# Redesigning a nanobody against a YCII-related protein

The target is a YCII-related domain-containing protein from Actinomycetes.

Target sequence: MRFIAVLRTAEAHGFPPPELAEGIAALGAEAARSGVLVDTAGLLPVATATRVGVTAGELTVTEGPFDDPAPLGAYAVYDVTTRDEVIDWTKRFMDLHRRTWPTWEGESEIRQIFGPES

Starting nanobody, numbered sequentially along the chain: DVQLVESGGGSVQAGGSLRLSCAASGKLPSGYIMGWFRQAPGKEREGVAAGLNVGGITYYADSVKGRFTVSLDNAENTVYLQMNSLKPEDTALYYCAALLLLRGSGGGSYMKYYWGQGTQVTVSS

Co-folded model of the target and the binder:
């Protein structure tokens, strides 16, 4: 089973604490050694983003900055046996923020990725 | 690896100004954050000001807002801190910091801090 976890958080938090950066790296390395981490990355600020859309049959291209209070900031893709496994990895990730950065707020949304066609 | 070289610290009277600079050497990714932390005697290290190299995004601690200005020179890979209206409570060891997004084993990415050695700023009354 494959899942994506997407992190949304305000960009005005300032510098991440060094302890958080170290913890995230260690957790990612553990997940990779376990064979469950397919990919993970942080994203540049939403102000640098391009949106390509379709509205009323019309193709549009808009450039940042955007008025988004909690933009997408990072993602992780997991290949796991159960949904509870990805929830546990995500809880550990979010707990690093809770413990090291008391003023930080954010949300990770876990979505299952479509299986291969049969 | 990235190395950070700081300069511009010193002594000044209250109300004065100083400009710190920090040059980064080595290969930098397309996105990175550079800025300044400080540590006064008997206090914990605190973030002062930071800039992202794209998008014009900056951060300032409340205690320095309106007095300090961070700027990046992308051509020189250098971050500056202009410190105006200095107060005795600004006395501290100022560290340049860079937060880089790096690739780990297995193709993912992670964050890593790089630090300068620090430059002393002393503000006398």

All structures and binding outcomes here are computed, not measured.

1. The first variant changes leucine 99 to glutamine and glycine 107 to asparagine, both in the binder's CDR3 loop, and the predicted effect on affinity is detrimental. Leu99 rests against the target's Pro16, which the polar glutamine only grazes. The binder also shifts, losing Ser109's hydrogen bond to the backbone of target Thr40 and Tyr110's contact with target Ala25. Either change could be responsible, and neither is kept.

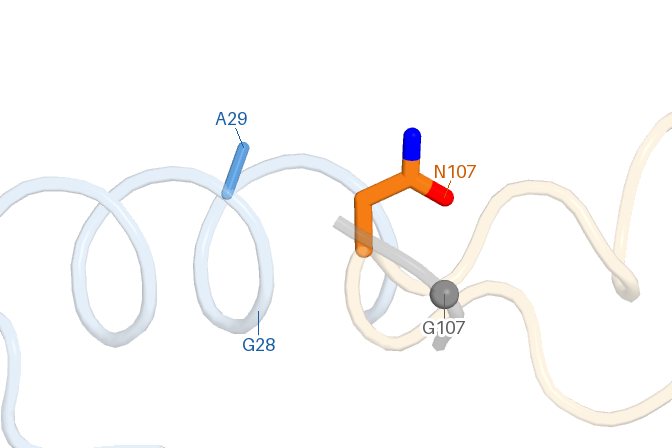
Glycine 107 to asparagine near target Gly28 and Ala29, with the old binder laid onto the new pose (old side chain gray, new orange, target blue). Throughout, dashed lines are the polar contacts of just the one model drawn; only those that persist from model to model count as bonds in the text.

2. With alanine 50 to valine in CDR2 and serine 109 to threonine in CDR3, the binder is expected to bind less tightly. Valine meets the target's Phe15 as alanine does. Threonine, however, trades serine's hydrogen bonds to target Thr40 for contact with target Ala25. Its branched side chain may fit poorly beside the target's strand, though the valine could also contribute.

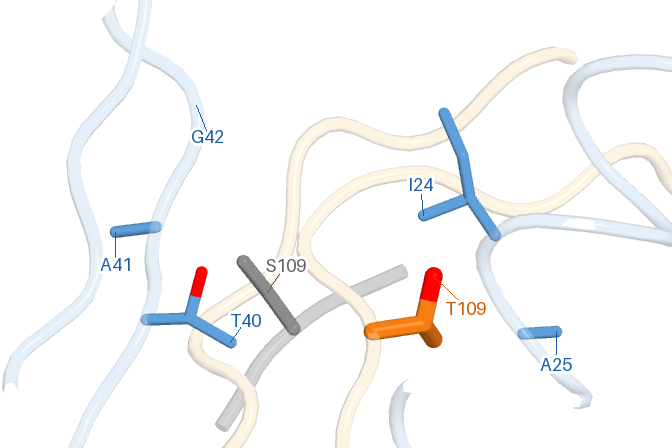
Serine 109 to threonine, with target Ala25, Thr40 and Ala41.

3. For glycine 31 to glutamine in CDR1 and glycine 108 to proline in CDR3, the computed effect on binding is about nil. Position 31 only brushes the target's Leu44 either way. Proline settles against target Ala32 and Leu37, while the binder's Met111 leaves target Ala21. The new packing brings no net benefit, and the starting design stays.

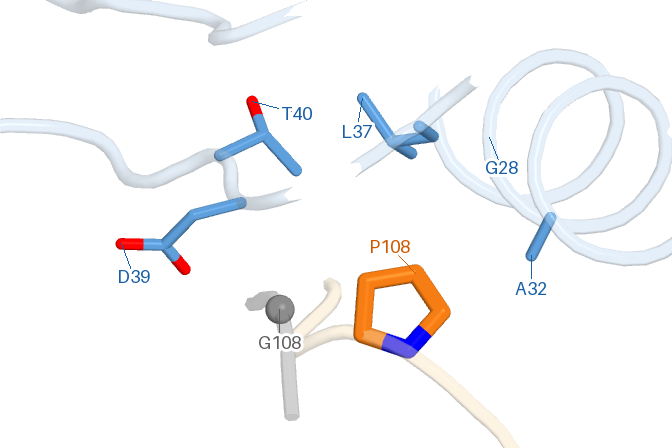
Glycine 108 to proline, with target Ala32, Leu37 and Asp39.

4. Carrying leucine 52 to alanine in CDR2, plus leucine 101 to proline and tyrosine 113 to lysine in CDR3, the binder is predicted to underperform the running best by a wide margin. No reliable bound arrangement emerges. In the running best, the leucines cover target Pro45 and Gly42, while Tyr113 lies against target Phe15, Pro18 and Ala21 and hydrogen-bonds to the Pro16 backbone. Together the changes probably remove too much support.

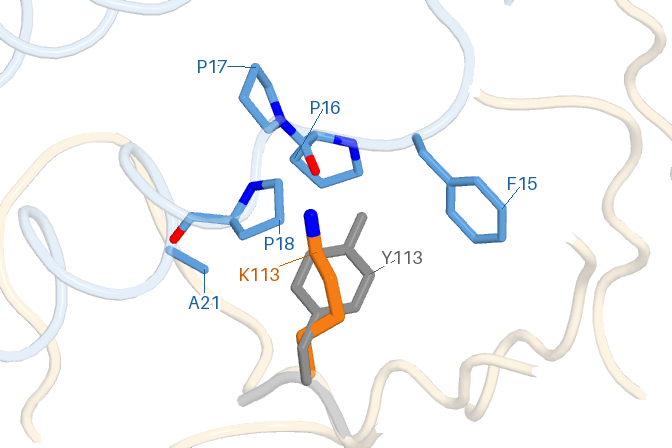
Tyrosine 113 to lysine, laid onto the earlier pose, with target Phe15, Pro16, Pro18 and Ala21.

5. Given leucine 52 to histidine in CDR2 and glycine 106 to asparagine in CDR3, the variant is expected to surpass the running best. The contacts do not explain why. Histidine gives up leucine's packing against target Pro45, only skimming that residue and Glu11, and asparagine just reaches target Ala32, where glycine has no steady partner. Both changes are carried forward.

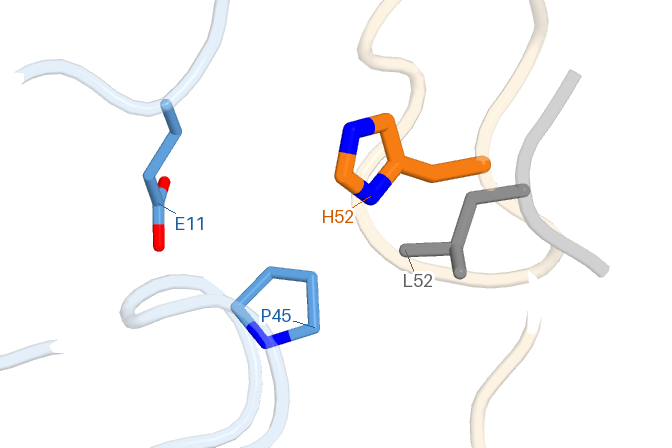
Leucine 52 to histidine, with target Glu11 and Pro45.

6. According to the prediction, the variant with glycine 55 to glutamate, leucine 99 to phenylalanine and leucine 101 to threonine binds worse than the running best. In CDR2, Glu55 reaches target Pro45 but places a negative charge near target Glu11, a likely source of repulsion. Phe99 exchanges target Phe15 for Ala21, which the binder's Met111 no longer holds. Position 101 stays in faint contact with target Gly42.

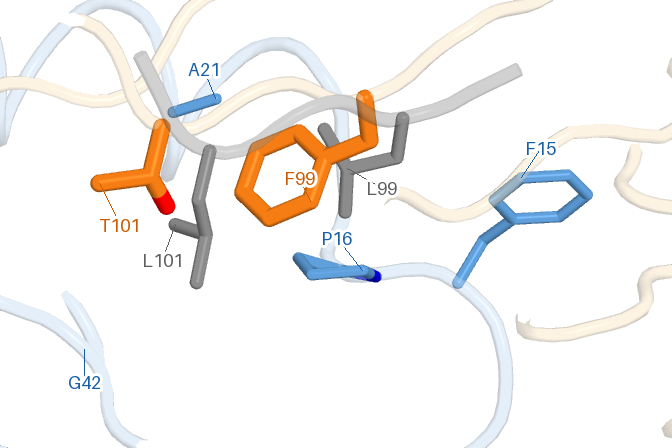
Leucine 99 to phenylalanine and leucine 101 to threonine, with target Phe15, Pro16, Ala21 and Gly42.

7. The predicted effect of tyrosine 59 to isoleucine in CDR2 and tyrosine 113 to threonine in CDR3 is strongly detrimental. The variant cannot be placed on the target with confidence. Tyr59 normally lies over target His13 and Gly14, and Tyr113 along the proline-rich stretch that follows. Short, branched side chains probably lack the reach and flat faces of these rings.

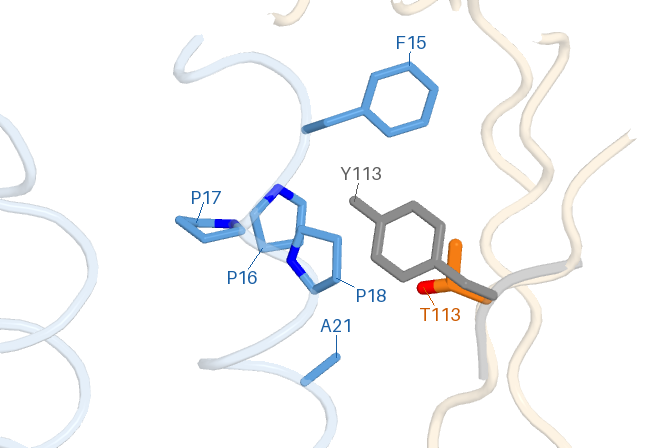
Tyrosine 113 to threonine, laid onto the earlier pose, with target Phe15, Pro16, Pro18 and Ala21.

8. With methionine 34 to tryptophan in CDR1 and leucine 99 to tyrosine, binding is expected to weaken. Position 34 hardly meets target Phe15 in either form. Tyr99 behaves like the earlier phenylalanine, leaving target Phe15 for Ala21 as the binder's Met111 loses that contact. Binder Ser109 also loses its backbone pairing with target Thr40. An aromatic ring may be too bulky at 99, although neither variant tests it alone.

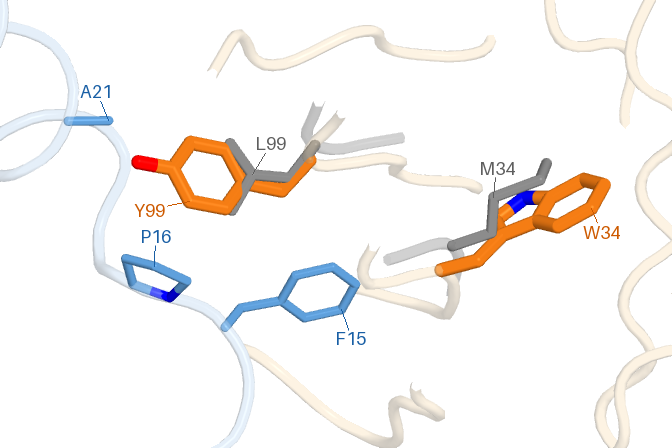
Leucine 99 to tyrosine and methionine 34 to tryptophan, with target Phe15, Pro16 and Ala21.

9. For leucine 101 to glutamine and arginine 103 to leucine, both in CDR3, the computed effect is strongly favorable. Where leucine only grazes target Gly42, glutamine fits against Ala41 and Gly42 and hydrogen-bonds to the Gly42 backbone. Glycine leaves a strand's backbone accessible, which plausibly suits a long side chain ending in an amide. The gain comes despite the loss of Arg103's salt bridge to target Asp39, with Leu103 finding no steady partner. The binder's His52 also gains target Phe15. Both changes join the running best.

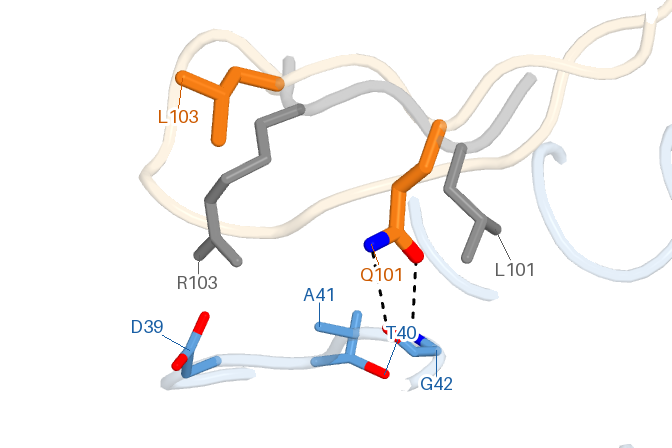
Leucine 101 to glutamine and arginine 103 to leucine, with target Asp39 through Gly42.

10. With glycine 51 to aspartate, serine 109 to asparagine and tyrosine 113 to leucine included, the binder is predicted to trail far behind the running best. Its position on the target is uncertain, so only the old contacts offer clues. Leucine's side chain cannot replace Tyr113's hydrogen bond to target Pro16, and aspartate adds charge at a CDR2 site near the target's hydrophobic Phe15.

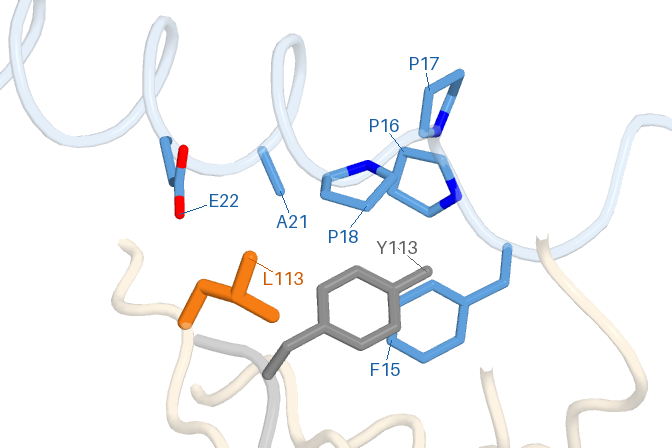
Tyrosine 113 to leucine, with target Phe15 through Pro18 and Ala21.

11. Given alanine 50 to leucine and isoleucine 57 to histidine, both in CDR2, the variant is expected to fall far short of the running best. Ile57 nestles among target Glu11, Phe15 and Pro45, and histidine loses that packing. Leu50 still meets Phe15, but the binder's Ile33 and His52 come away from it. The larger residue may crowd its neighbors off the ring.

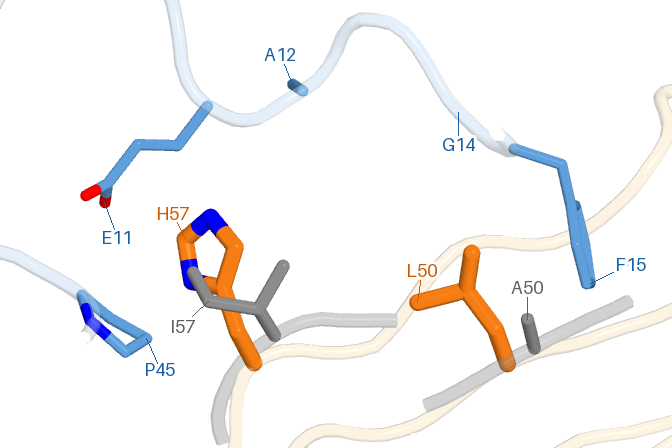
Isoleucine 57 to histidine and alanine 50 to leucine, with target Glu11, Phe15 and Pro45.

12. The prediction has the variant with glutamine 101 to tyrosine, glycine 108 to aspartate and serine 109 to leucine binding far worse. Tyr101 has no lasting contact, so the hydrogen bond to target Gly42 disappears. Leu109 keeps target Ala41 but loses the backbone pairing with Thr40. Asp108's new contacts with target Gly28 and Ala32 apparently cannot make up for a looser hold on the strand.

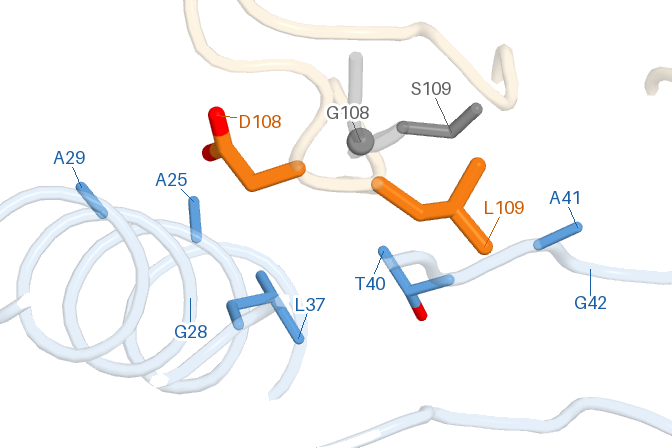
Glycine 108 to aspartate and serine 109 to leucine, with target Gly28, Thr40 and Ala41.

13. The modelled effect of glutamine 101 to leucine, asparagine 106 to arginine and glycine 108 to lysine is strongly detrimental. The binder shifts, and Leu101 merely brushes target Leu43 instead of bonding to Gly42. Neither new positive charge finds a salt bridge. Since the binder's Leu103 is still present, this hints that glutamine matters to the gain in variant 9.

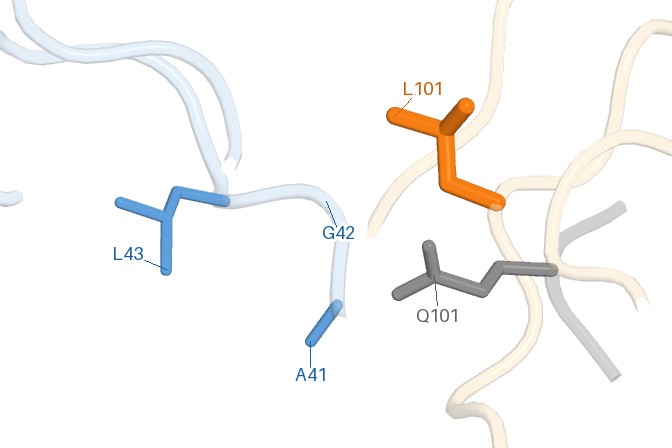
Glutamine 101 to leucine, with target Ala41, Gly42 and Leu43.

14. With glycine 55 to methionine, asparagine 106 to glycine and serine 109 to asparagine, the binder is expected to bind much less tightly. The local contacts give little explanation: Met55 gains packing against target Pro45, Ala47 and Thr48, Gly106 stays peripheral, and Asn109 preserves serine's contacts. The cost may lie nearby, where the binder's His52 loses target Phe15 and its Val54 loses target Leu44 and Thr48.

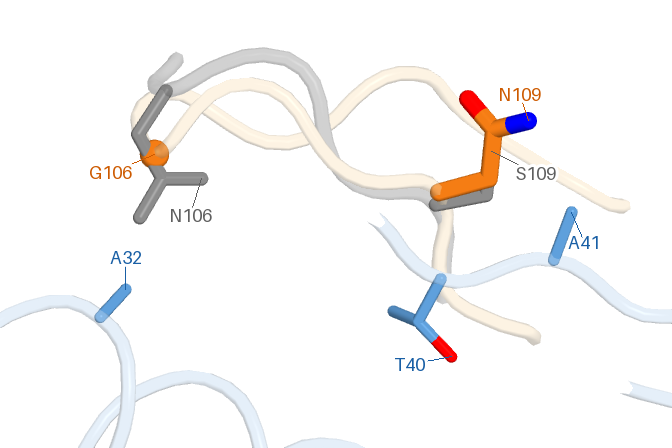
Serine 109 to asparagine and asparagine 106 to glycine, with target Ala32, Thr40 and Ala41.

15. For isoleucine 57 to asparagine, glutamine 101 to glutamate and tyrosine 110 to isoleucine, the computed effect is strongly unfavorable. Asn57 hydrogen-bonds to target Glu11 but abandons Phe15 and Pro45, and Ile110 in CDR3 loses tyrosine's contact with target Ala25. Glu101 keeps glutamine's contacts, including the hydrogen bond. Lost packing is a plausible cause, though the added charge may also cost something.

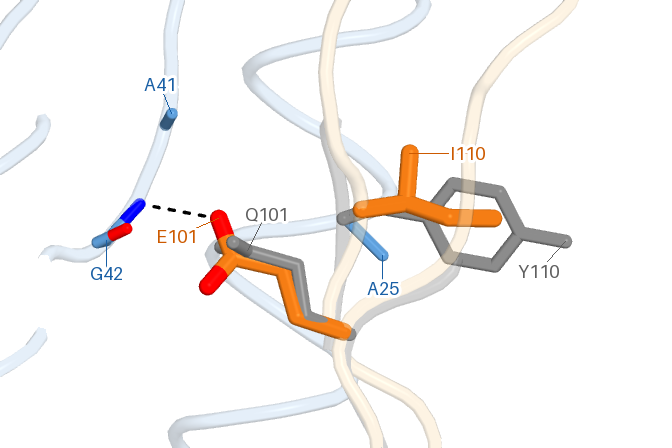
Glutamine 101 to glutamate and tyrosine 110 to isoleucine, with target Ala25, Ala41 and Gly42.

16. As long as it carries histidine 52 to leucine, glutamine 101 to tyrosine and asparagine 106 to glycine, the binder is predicted to lag far behind the running best. This undoes variant 5, and Leu52 holds target Pro45 without histidine's additional contact with Phe15. Tyr101 lies against target Gly42 but makes no hydrogen bond, suggesting that simply covering this spot is not enough.

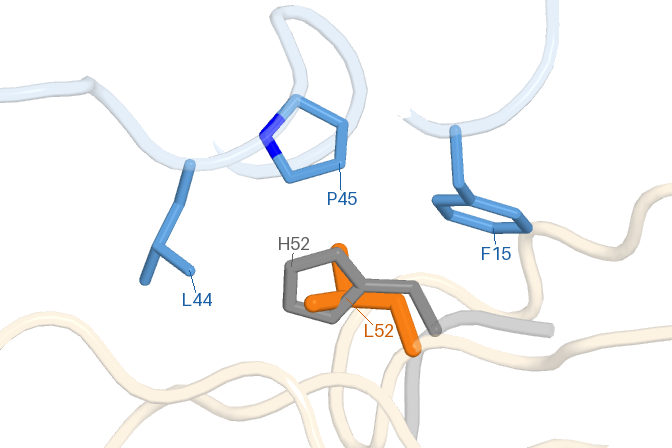
Histidine 52 to leucine, with target Phe15, Leu44 and Pro45.

17. Given glutamine 101 to isoleucine, asparagine 106 to isoleucine and glycine 107 to asparagine, the variant is expected to bind far more weakly than the running best. Ile101 scarcely reaches target Gly42, and its side chain cannot hydrogen-bond. Ile106 has no steady partner, and Asn107 skims target Gly28 and Ala32. The binder shifts, as it does with Asn107 in variant 1, so glycine's flexibility may matter too.

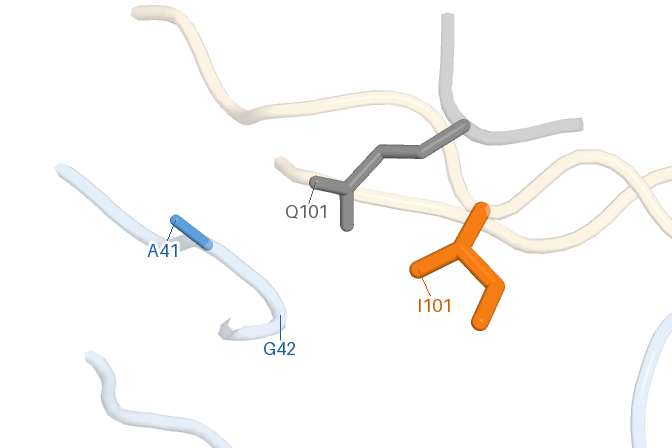
Glutamine 101 to isoleucine, with target Ala41 and Gly42.

18. According to the prediction, the variant with isoleucine 57 to methionine, tyrosine 59 to tryptophan and glycine 108 to leucine binds better than the running best. Flexible Met57 keeps target Glu11, Phe15 and Pro45 and adds Gly14, while Trp59 lays a broader ring over Gly14 and Phe15. Leu108 sits against target Leu37 and Asp39, where glycine offers little. This packing seems to outweigh the loss of Ser109's backbone bond to target Thr40 and Val54's contact with target Leu44. All three changes are kept.

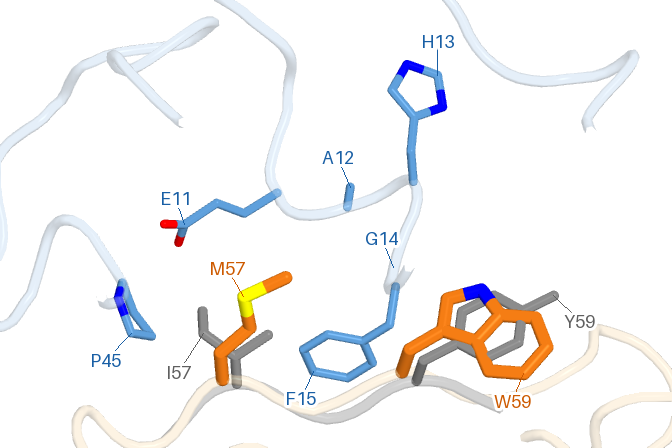
Isoleucine 57 to methionine and tyrosine 59 to tryptophan, with target Glu11, Gly14, Phe15 and Pro45.

Variant 18 is the best overall, with a confidently modelled interface and far better predicted binding than the start. It carries His52, Met57, Trp59, Gln101, Leu103, Asn106 and Leu108.

Final sequence: DVQLVESGGGSVQAGGSLRLSCAASGKLPSGYIMGWFRQAPGKEREGVAAGHNVGGMTWYADSVKGRFTVSLDNAENTVYLQMNSLKPEDTALYYCAALLQLLGSNGLSYMKYYWGQGTQVTVSS

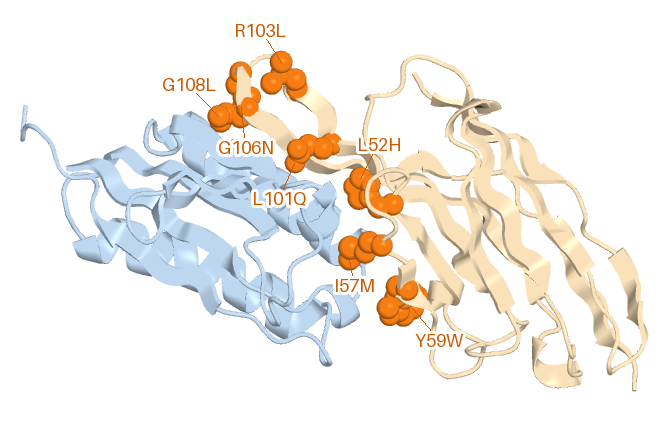
The final complex, with the target pale blue, the binder pale orange and the changed side chains as orange spheres.

The predictions favor a binder that wraps the target's loop from Gly14 to Pro18 in hydrophobic and aromatic side chains. Binder Ile33, Ala50, His52, Met57 and Trp59 surround target Phe15, while binder Leu99, Tyr113 and the framework residues Phe37 and Trp115 cover the prolines. They also favor side chains that hydrogen-bond to the target's backbone: tyrosine at 113 for Pro16 and glutamine at 101 for Gly42. Binder Val54, Leu108, Ser109 and Tyr110 add packing around these anchors.

Because every variant combines changes, the cautions are tentative. The predictions disfavor replacing the binder's Tyr113, Gln101 or Ser109, enlarging positions 50, 55 or 107, putting a polar residue at 57, or putting a polar or aromatic one at 99. They tolerate losing the salt bridge to target Asp39, but consistently disfavor variants that gain contacts elsewhere while loosening CDR2's hold on target Phe15.